# Shaping a Minibinder Against a Roadblock/LC7 Family Protein

The target was a Roadblock/LC7 family protein from Nitrosopumilales.

Target sequence: MSKSNFDPKEYDEKCKKILEDPEILFAGLLDGSGTLLAGGYKEGTCSRLTDEQHQSICTELASRVTKRKKFNSELGHVKYSSSRREHVVIMSFPIYDHVVMIIAESHINIDRFAFRILATLGRQWGDNDE

Starting binder sequence: GKLKVRVERLSDDIVLITLYDEETDEEFAARFLRNKKGKYSPFIVHESDDPEFDEKFFETAVPIIREIVKEEKEKQ

Structure prediction before any mutation:
Amino acid sequence: MSKSNFDPKEYDEKCKKILEDPEILFAGLLDGSGTLLAGGYKEGTCSRLTDEQHQSICTELASRVTKRKKFNSELGHVKYSSSRREHVVIMSFPIYDHVVMIIAESHINIDRFAFRILATLGRQWGDNDE
Amino acid sequence: GKLKVRVERLSDDIVLITLYDEETDEEFAARFLRNKKGKYSPFIVHESDDPEFDEKFFETAVPIIREIVKEEKEKQ
């Protein structure tokens, strides 16, 4: 189970802060099924995806994050992962049994953006956390 | 596909593992950071678009990281 002070609603403000960056199009907290619990698309963003296509992406992303956890005992927890596509970058940030999904412009420096996003989510690159 | 693996020490505490499929050009790369206890975890992960490549990558990385940790403990 999640830590006692984990509250998905707190992620509305974190996602809103992440979306202040002009190159970020979507920031949302998903559960293990890919259901959006907080955040979303930046206001005014034009999406060519149908609701069904968007949900399929969320479901696949959440599934990938969940499935790779079987390697955590040997390789440690994944702090974030990313995929650069022709038109967008999609990033995932596992948070307990949930995941923050980010969609951004394809030209960004992925790792620099990821480190800023980690900081907003309460994590830092190189931290000895546990 | 024909899989190639590359292991690169980037710093005292960072190792890069890359898995590449020559037939599909799919690539999965991750940087693993060593903590103060000598354990590694992936902190930069550039995944392929193919979800099935995930398992191939992590299964490849387990014995590599395990051997690195073993060698580092033997130097203590």

All structures and binding outcomes here were predicted from computer models of the complex, and none was measured.

## A binder loop and the helix

The first candidate carried K36→R, in a binder loop where the lysine had no lasting contact with the target. The substitution was predicted to be neutral. Arginine found no partner either, and the starting sequence remained the working design.

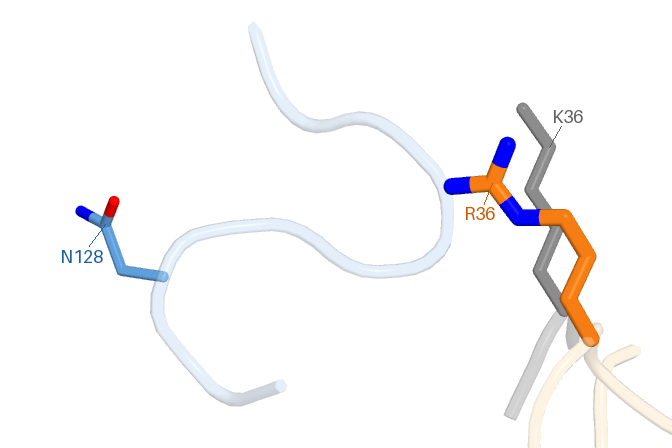
K36→R near target N128, with the old side chain in gray, the new one in orange and the target in blue. Dashes in these pictures mark polar contacts in a single prediction; the text goes by what most predictions agree on, which may be fewer bonds.

In the binder's helix, D54→E lengthened an acid that formed salt bridges with target R64 and R68. The modelled interface improved, and this became the working design. E54 kept those bridges and also packed against R68, probably helped by its extra methylene group. Contacts shifted elsewhere too: binder R31 paired with target D111, and binder S41 and F43 settled against target K79, while some packing along the binder's fourth strand was lost.

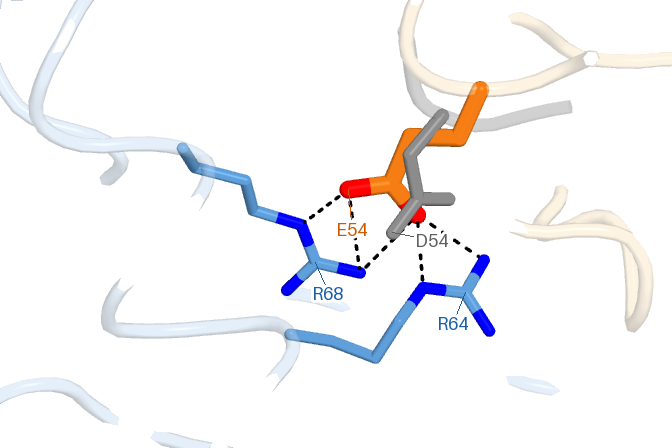
D54→E with target R64 and R68.

E59→R reversed the charge of a helix residue resting on target F71. Computed binding held level, and the substitution was not kept. R59 still lay against F71, and its closeness to the like charge of target K70 apparently cost little.

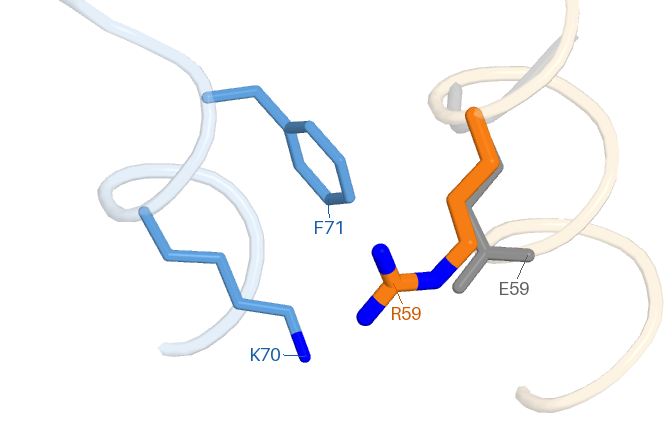
E59→R beside target K70 and F71.

The next candidate combined V45→Q, at a fourth-strand residue that grazed target S82, with E54→Q, which removed the charge paired with target R64 and R68. The pair was predicted to be neutral and was set aside. Q45 hydrogen-bonded to target Y80, S82 and D111, and Q54 to R68, while binder E47 and D49 took up salt bridges with R64. These gains may have offset the lost charge.

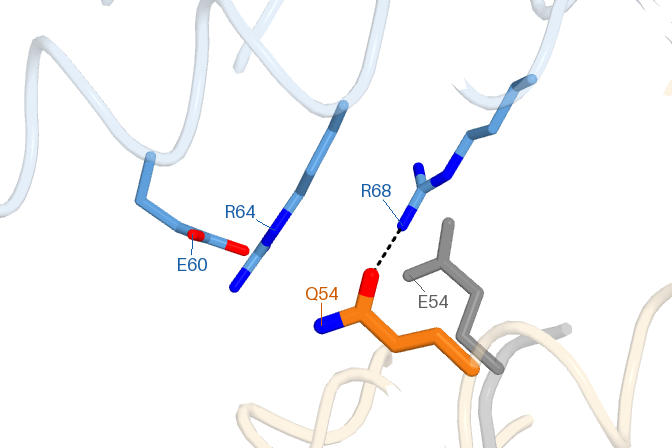
E54→Q with target E60, R64 and R68.

## The acidic loop and the third strand

E47→N altered a binder loop residue that formed a salt bridge with target R68, hydrogen-bonded to S81 and lay against S82 and S83. It came with A61→M, at a helix position touching target L75. Computed binding went down, and both were discarded. M61 still met L75, but N47 only brushed S83. The disengaged loop was a plausible cause, although the bulkier methionine could not be excluded.

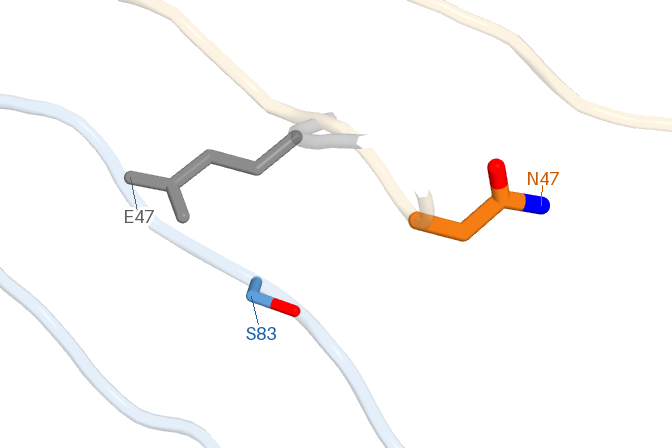
E47→N near target S83, with the old binder laid onto the new pose.

On the binder's third strand, R31→H replaced the arginine paired with target D111. This was predicted to be deleterious, so R31 stayed. Histidine made no steady contact, probably because it is shorter and mostly uncharged at neutral pH.

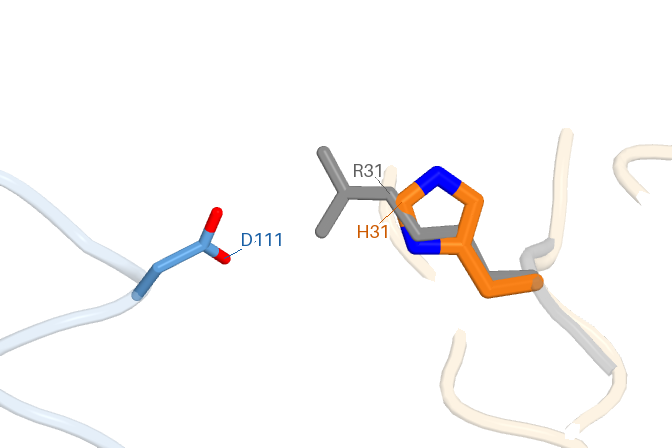
R31→H with target D111.

E26→Q neutralized a residue on the same strand that did not engage the target. The modelled interface neither improved nor deteriorated. Glutamine was equally uninvolved, and the working design kept E26.

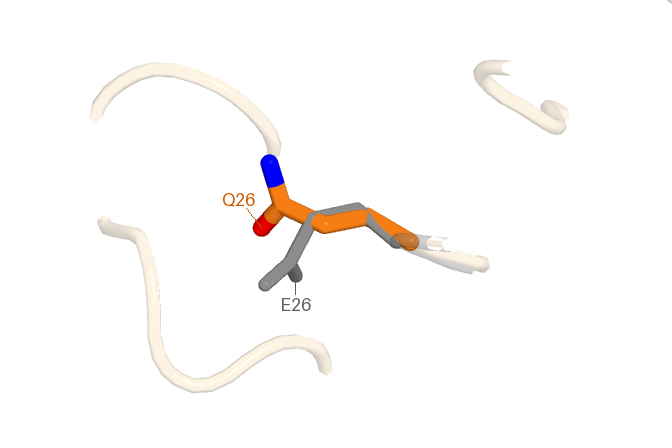
E26→Q, with no target residue close enough to draw.

## Around the target's L75 and its adjoining loop

P42→T changed a fourth-strand proline that lay against target G76, H77 and V78 and shared a backbone hydrogen bond with K79. Alongside it, I65→M changed a helix residue touching target L75. Computed binding went up, and both entered the working design. T42 kept the K79 bond, hydrogen-bonded to the backbone of L75 and G76, and paired its own backbone with that of H77. M65 still touched L75, and binder V45 gained a backbone hydrogen bond to target S82. Proline lacks an amide hydrogen, so replacing it may have extended the backbone pairing, but the contributions of the two substitutions were not separated.

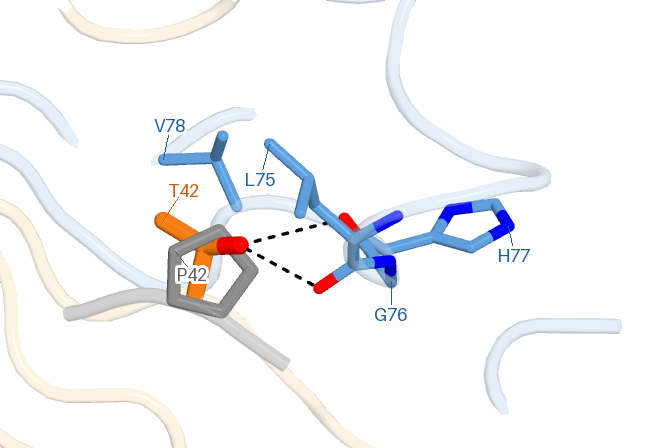
P42→T with target L75, G76, H77 and V78.

Next, R31→K changed the partner of target D111, and E59→Q the residue resting on target F71. Together they were predicted to be neutral, and neither was retained. K31 preserved the salt bridge and Q59 the packing. Set beside the histidine result, this suggested that position 31 needed a long, positive side chain, though not necessarily arginine.

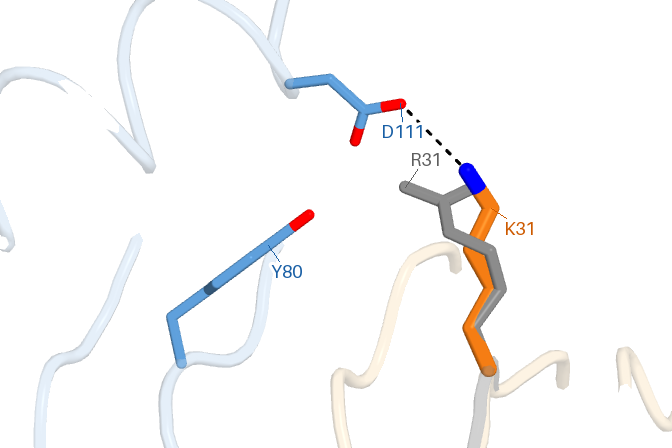
R31→K near target Y80 and D111.

S11→A, at a first-strand position without target contacts, accompanied T42→V, which removed the hydroxyl bonded to the backbone of target L75 and G76. Computed binding was essentially unchanged, and the working design stood. Valine, similar to threonine in shape, packed against target L75 through V78 and kept the backbone bonds to H77 and K79. The hydroxyl therefore seemed dispensable.

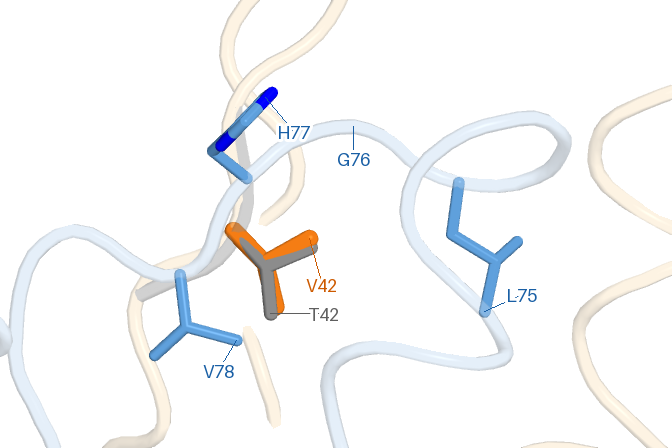
T42→V beside target L75, G76, H77 and V78.

F58→M replaced an aromatic ring on the binder's helix that lay against target R68, F71 and L75. The substitution was predicted to be neutral and was not adopted. Methionine lost R68 but still reached F71 and L75, suggesting that a flexible hydrophobic chain could cover this patch adequately.

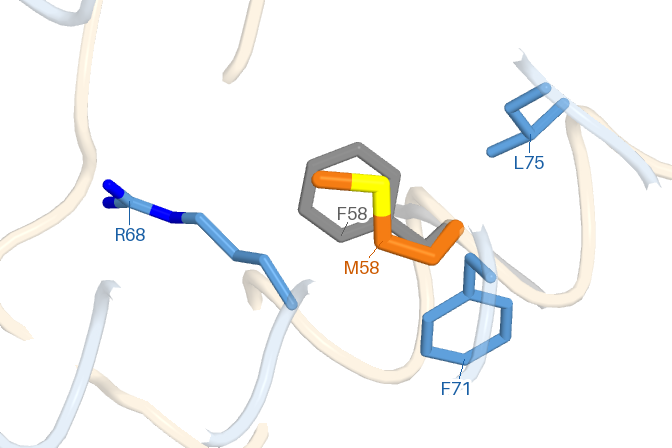
F58→M with target R68, F71 and L75.

R34→V changed a third-strand residue that skimmed target W125, while T42→I replaced the threonine hydrogen-bonded to target L75, G76, H77 and K79. The modelled interface deteriorated sharply, and the candidate was dropped. V34 had no stable contact, whereas I42 made the same contacts that valine had made there, so the contacts did not explain the large loss. Extra bulk at position 42 or removal of R34 could have been responsible.

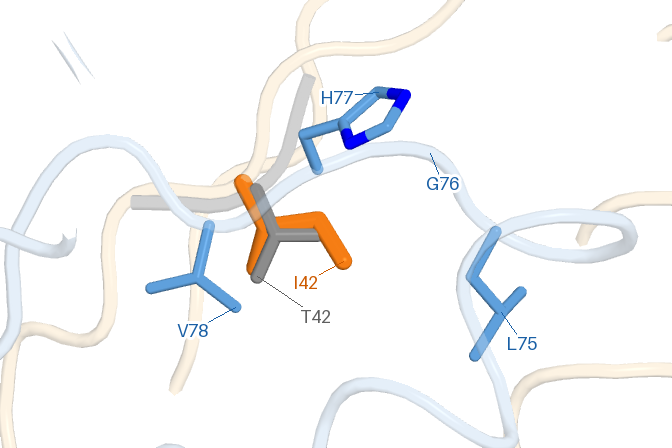
T42→I with target L75, G76, H77 and V78.

## The target's arginines and the neighbouring strand

L33→I altered another third-strand residue at the fringe of target W125, and E54→D shortened the acid that packed and paired with target R64 and R68. Computed binding stayed about the same, so neither was carried forward. I33 packed against W125, while D54 kept the salt bridges without the packing. Because glutamate had earlier been favored over aspartate, I33 may have compensated, or the preference may have weakened in this background.

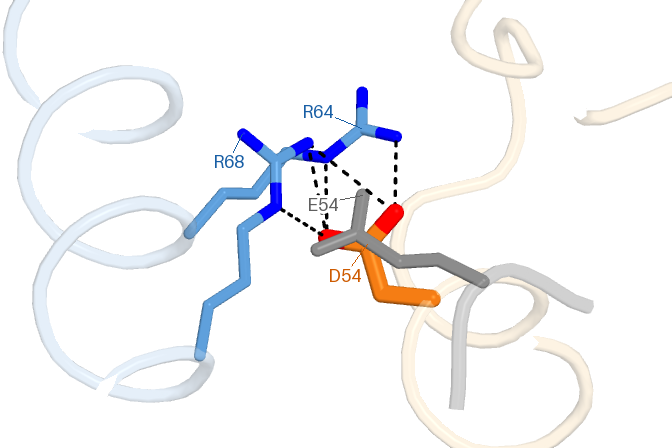
E54→D with target R64 and R68.

Two binder acids were then shortened together: E47→D, at the residue engaging target R68 and S81 through S83, and E55→D, at the helix partner of target K70. The combination was predicted to be deleterious and was rejected. D47 formed salt bridges with target R64 and R68 and kept its hydrogen bonds, but no longer packed against the serines. D55 switched to target K67, and binder P51, E59 and A61 lost packing contacts. The looser fit may have outweighed the new charge pairs, though neither substitution could be blamed alone.

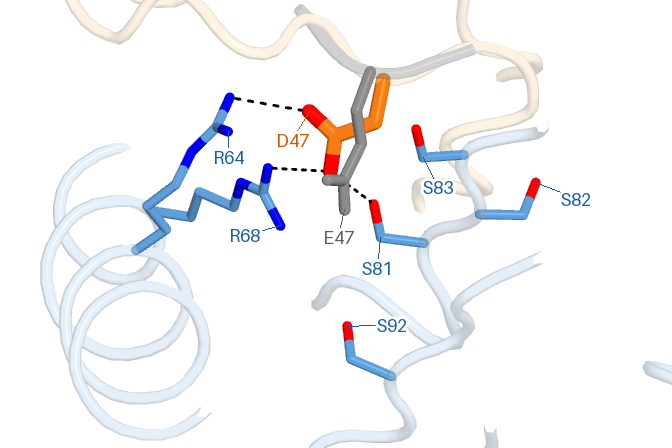
E47→D among target R64, R68, S81, S82, S83 and S92.

E47→S, made alone, removed the charge paired with target R68 and much of the side chain lying along the target's serines. It was predicted to be neutral, and E47 remained. S47 hydrogen-bonded to R68, kept the backbone pairing with target S82 and added a backbone hydrogen bond to S83. A negative charge thus appeared unnecessary here.

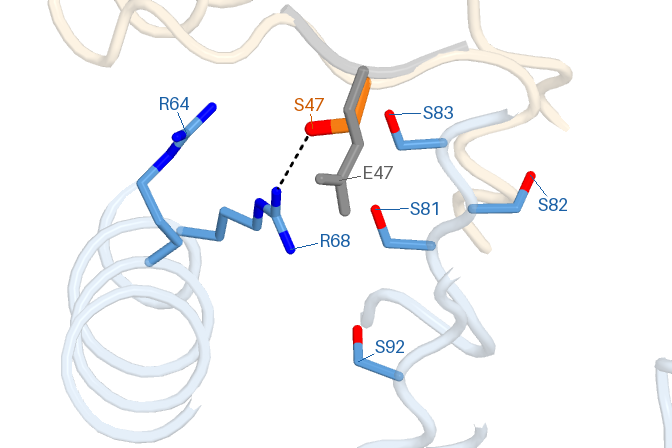
E47→S among target R64, R68, S81, S82, S83 and S92.

T42→E put an acid where threonine bonded to the backbone of target L75 and G76. Computed binding went down, and threonine was retained. E42 kept the backbone pairing with target H77 and K79 and the contact with V78, but engaged neither L75 nor G76. Valine had replaced the hydroxyl's bonds with packing, whereas a long, negative side chain was probably ill suited to a site beside backbone carbonyls.

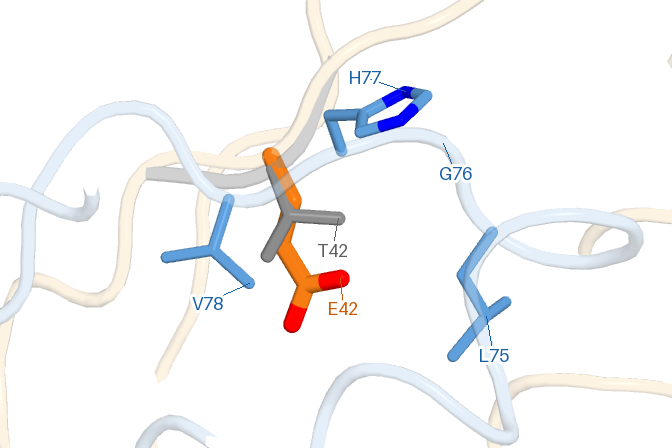
T42→E beside target L75, G76, H77 and V78.

E47→N and E54→Q together converted to amides the binder acids paired with target R68, the latter also a partner of R64. The modelled interface deteriorated greatly, and neither was kept. Both amides hydrogen-bonded to R68, but the salt bridges were gone, and binder S48, P51 and Q54 no longer touched R64. Each charge had been dispensable in some earlier candidate, so losing both may have been the problem. However, asparagine had also featured in an earlier decline and might itself have been unfavorable.

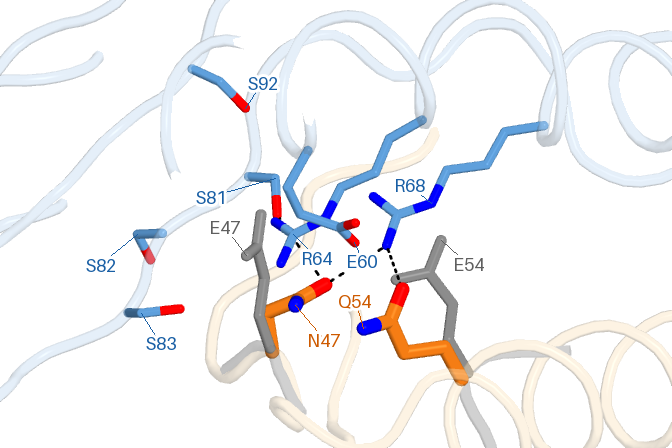
E47→N and E54→Q with target E60, R64, R68, S81, S82, S83 and S92.

I44→Y enlarged a fourth-strand residue that nestled against target R68, V78 and S81 and paired its backbone with Y80 and S82. This was predicted to be strongly deleterious, and isoleucine stayed. Tyrosine packed against the same neighbours and kept the Y80 bond, but lost the hydrogen bonding to S82. Its ring probably did not fit without disturbing the strand pairing.

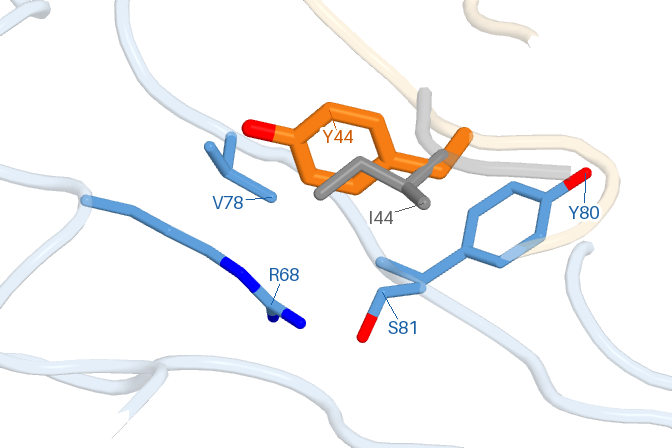
I44→Y with target R68, V78, Y80 and S81.

## The interface as a whole

The best design overall carried D54→E, P42→T and I65→M. Its predicted binding was far better than that of the starting design, and its interface was modelled with confidence.

Final binder sequence: GKLKVRVERLSDDIVLITLYDEETDEEFAARFLRNKKGKYSTFIVHESDDPEFEEKFFETAVPIMREIVKEEKEKQ

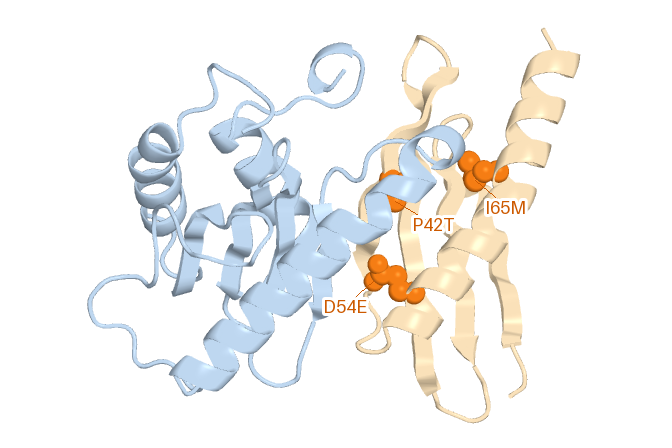
The final complex, with the target in pale blue, the binder in pale orange and side chains that differ from the start as orange spheres.

The predictions favored a binder whose fourth strand and following loop paired with the target backbone from H77 to S82. Binder position 42 suited a small, beta-branched residue, threonine or valine, and position 44 suited isoleucine. Between them, F43 lay against target K79, Y80, F115 and W125, although it was never varied.

Around this strand, the models favored complementary surfaces. Target R64 and R68 were best served by at least one acid at binder position 47 or 54, with some preference for glutamate at 54, and target D111 by arginine or lysine at 31. Hydrophobic binder residues at 58, 61, 62 and 65 covered the target patch around F71 and L75, with phenylalanine or methionine acceptable at 58.

The predictions argued against histidine at binder position 31, glutamate at 42 and, especially, a bulky tyrosine at 44. They also disfavored neutralizing 47 and 54 together, shortening the acids at 47 and 55 together, and combining E47→N with A61→M or R34→V with T42→I.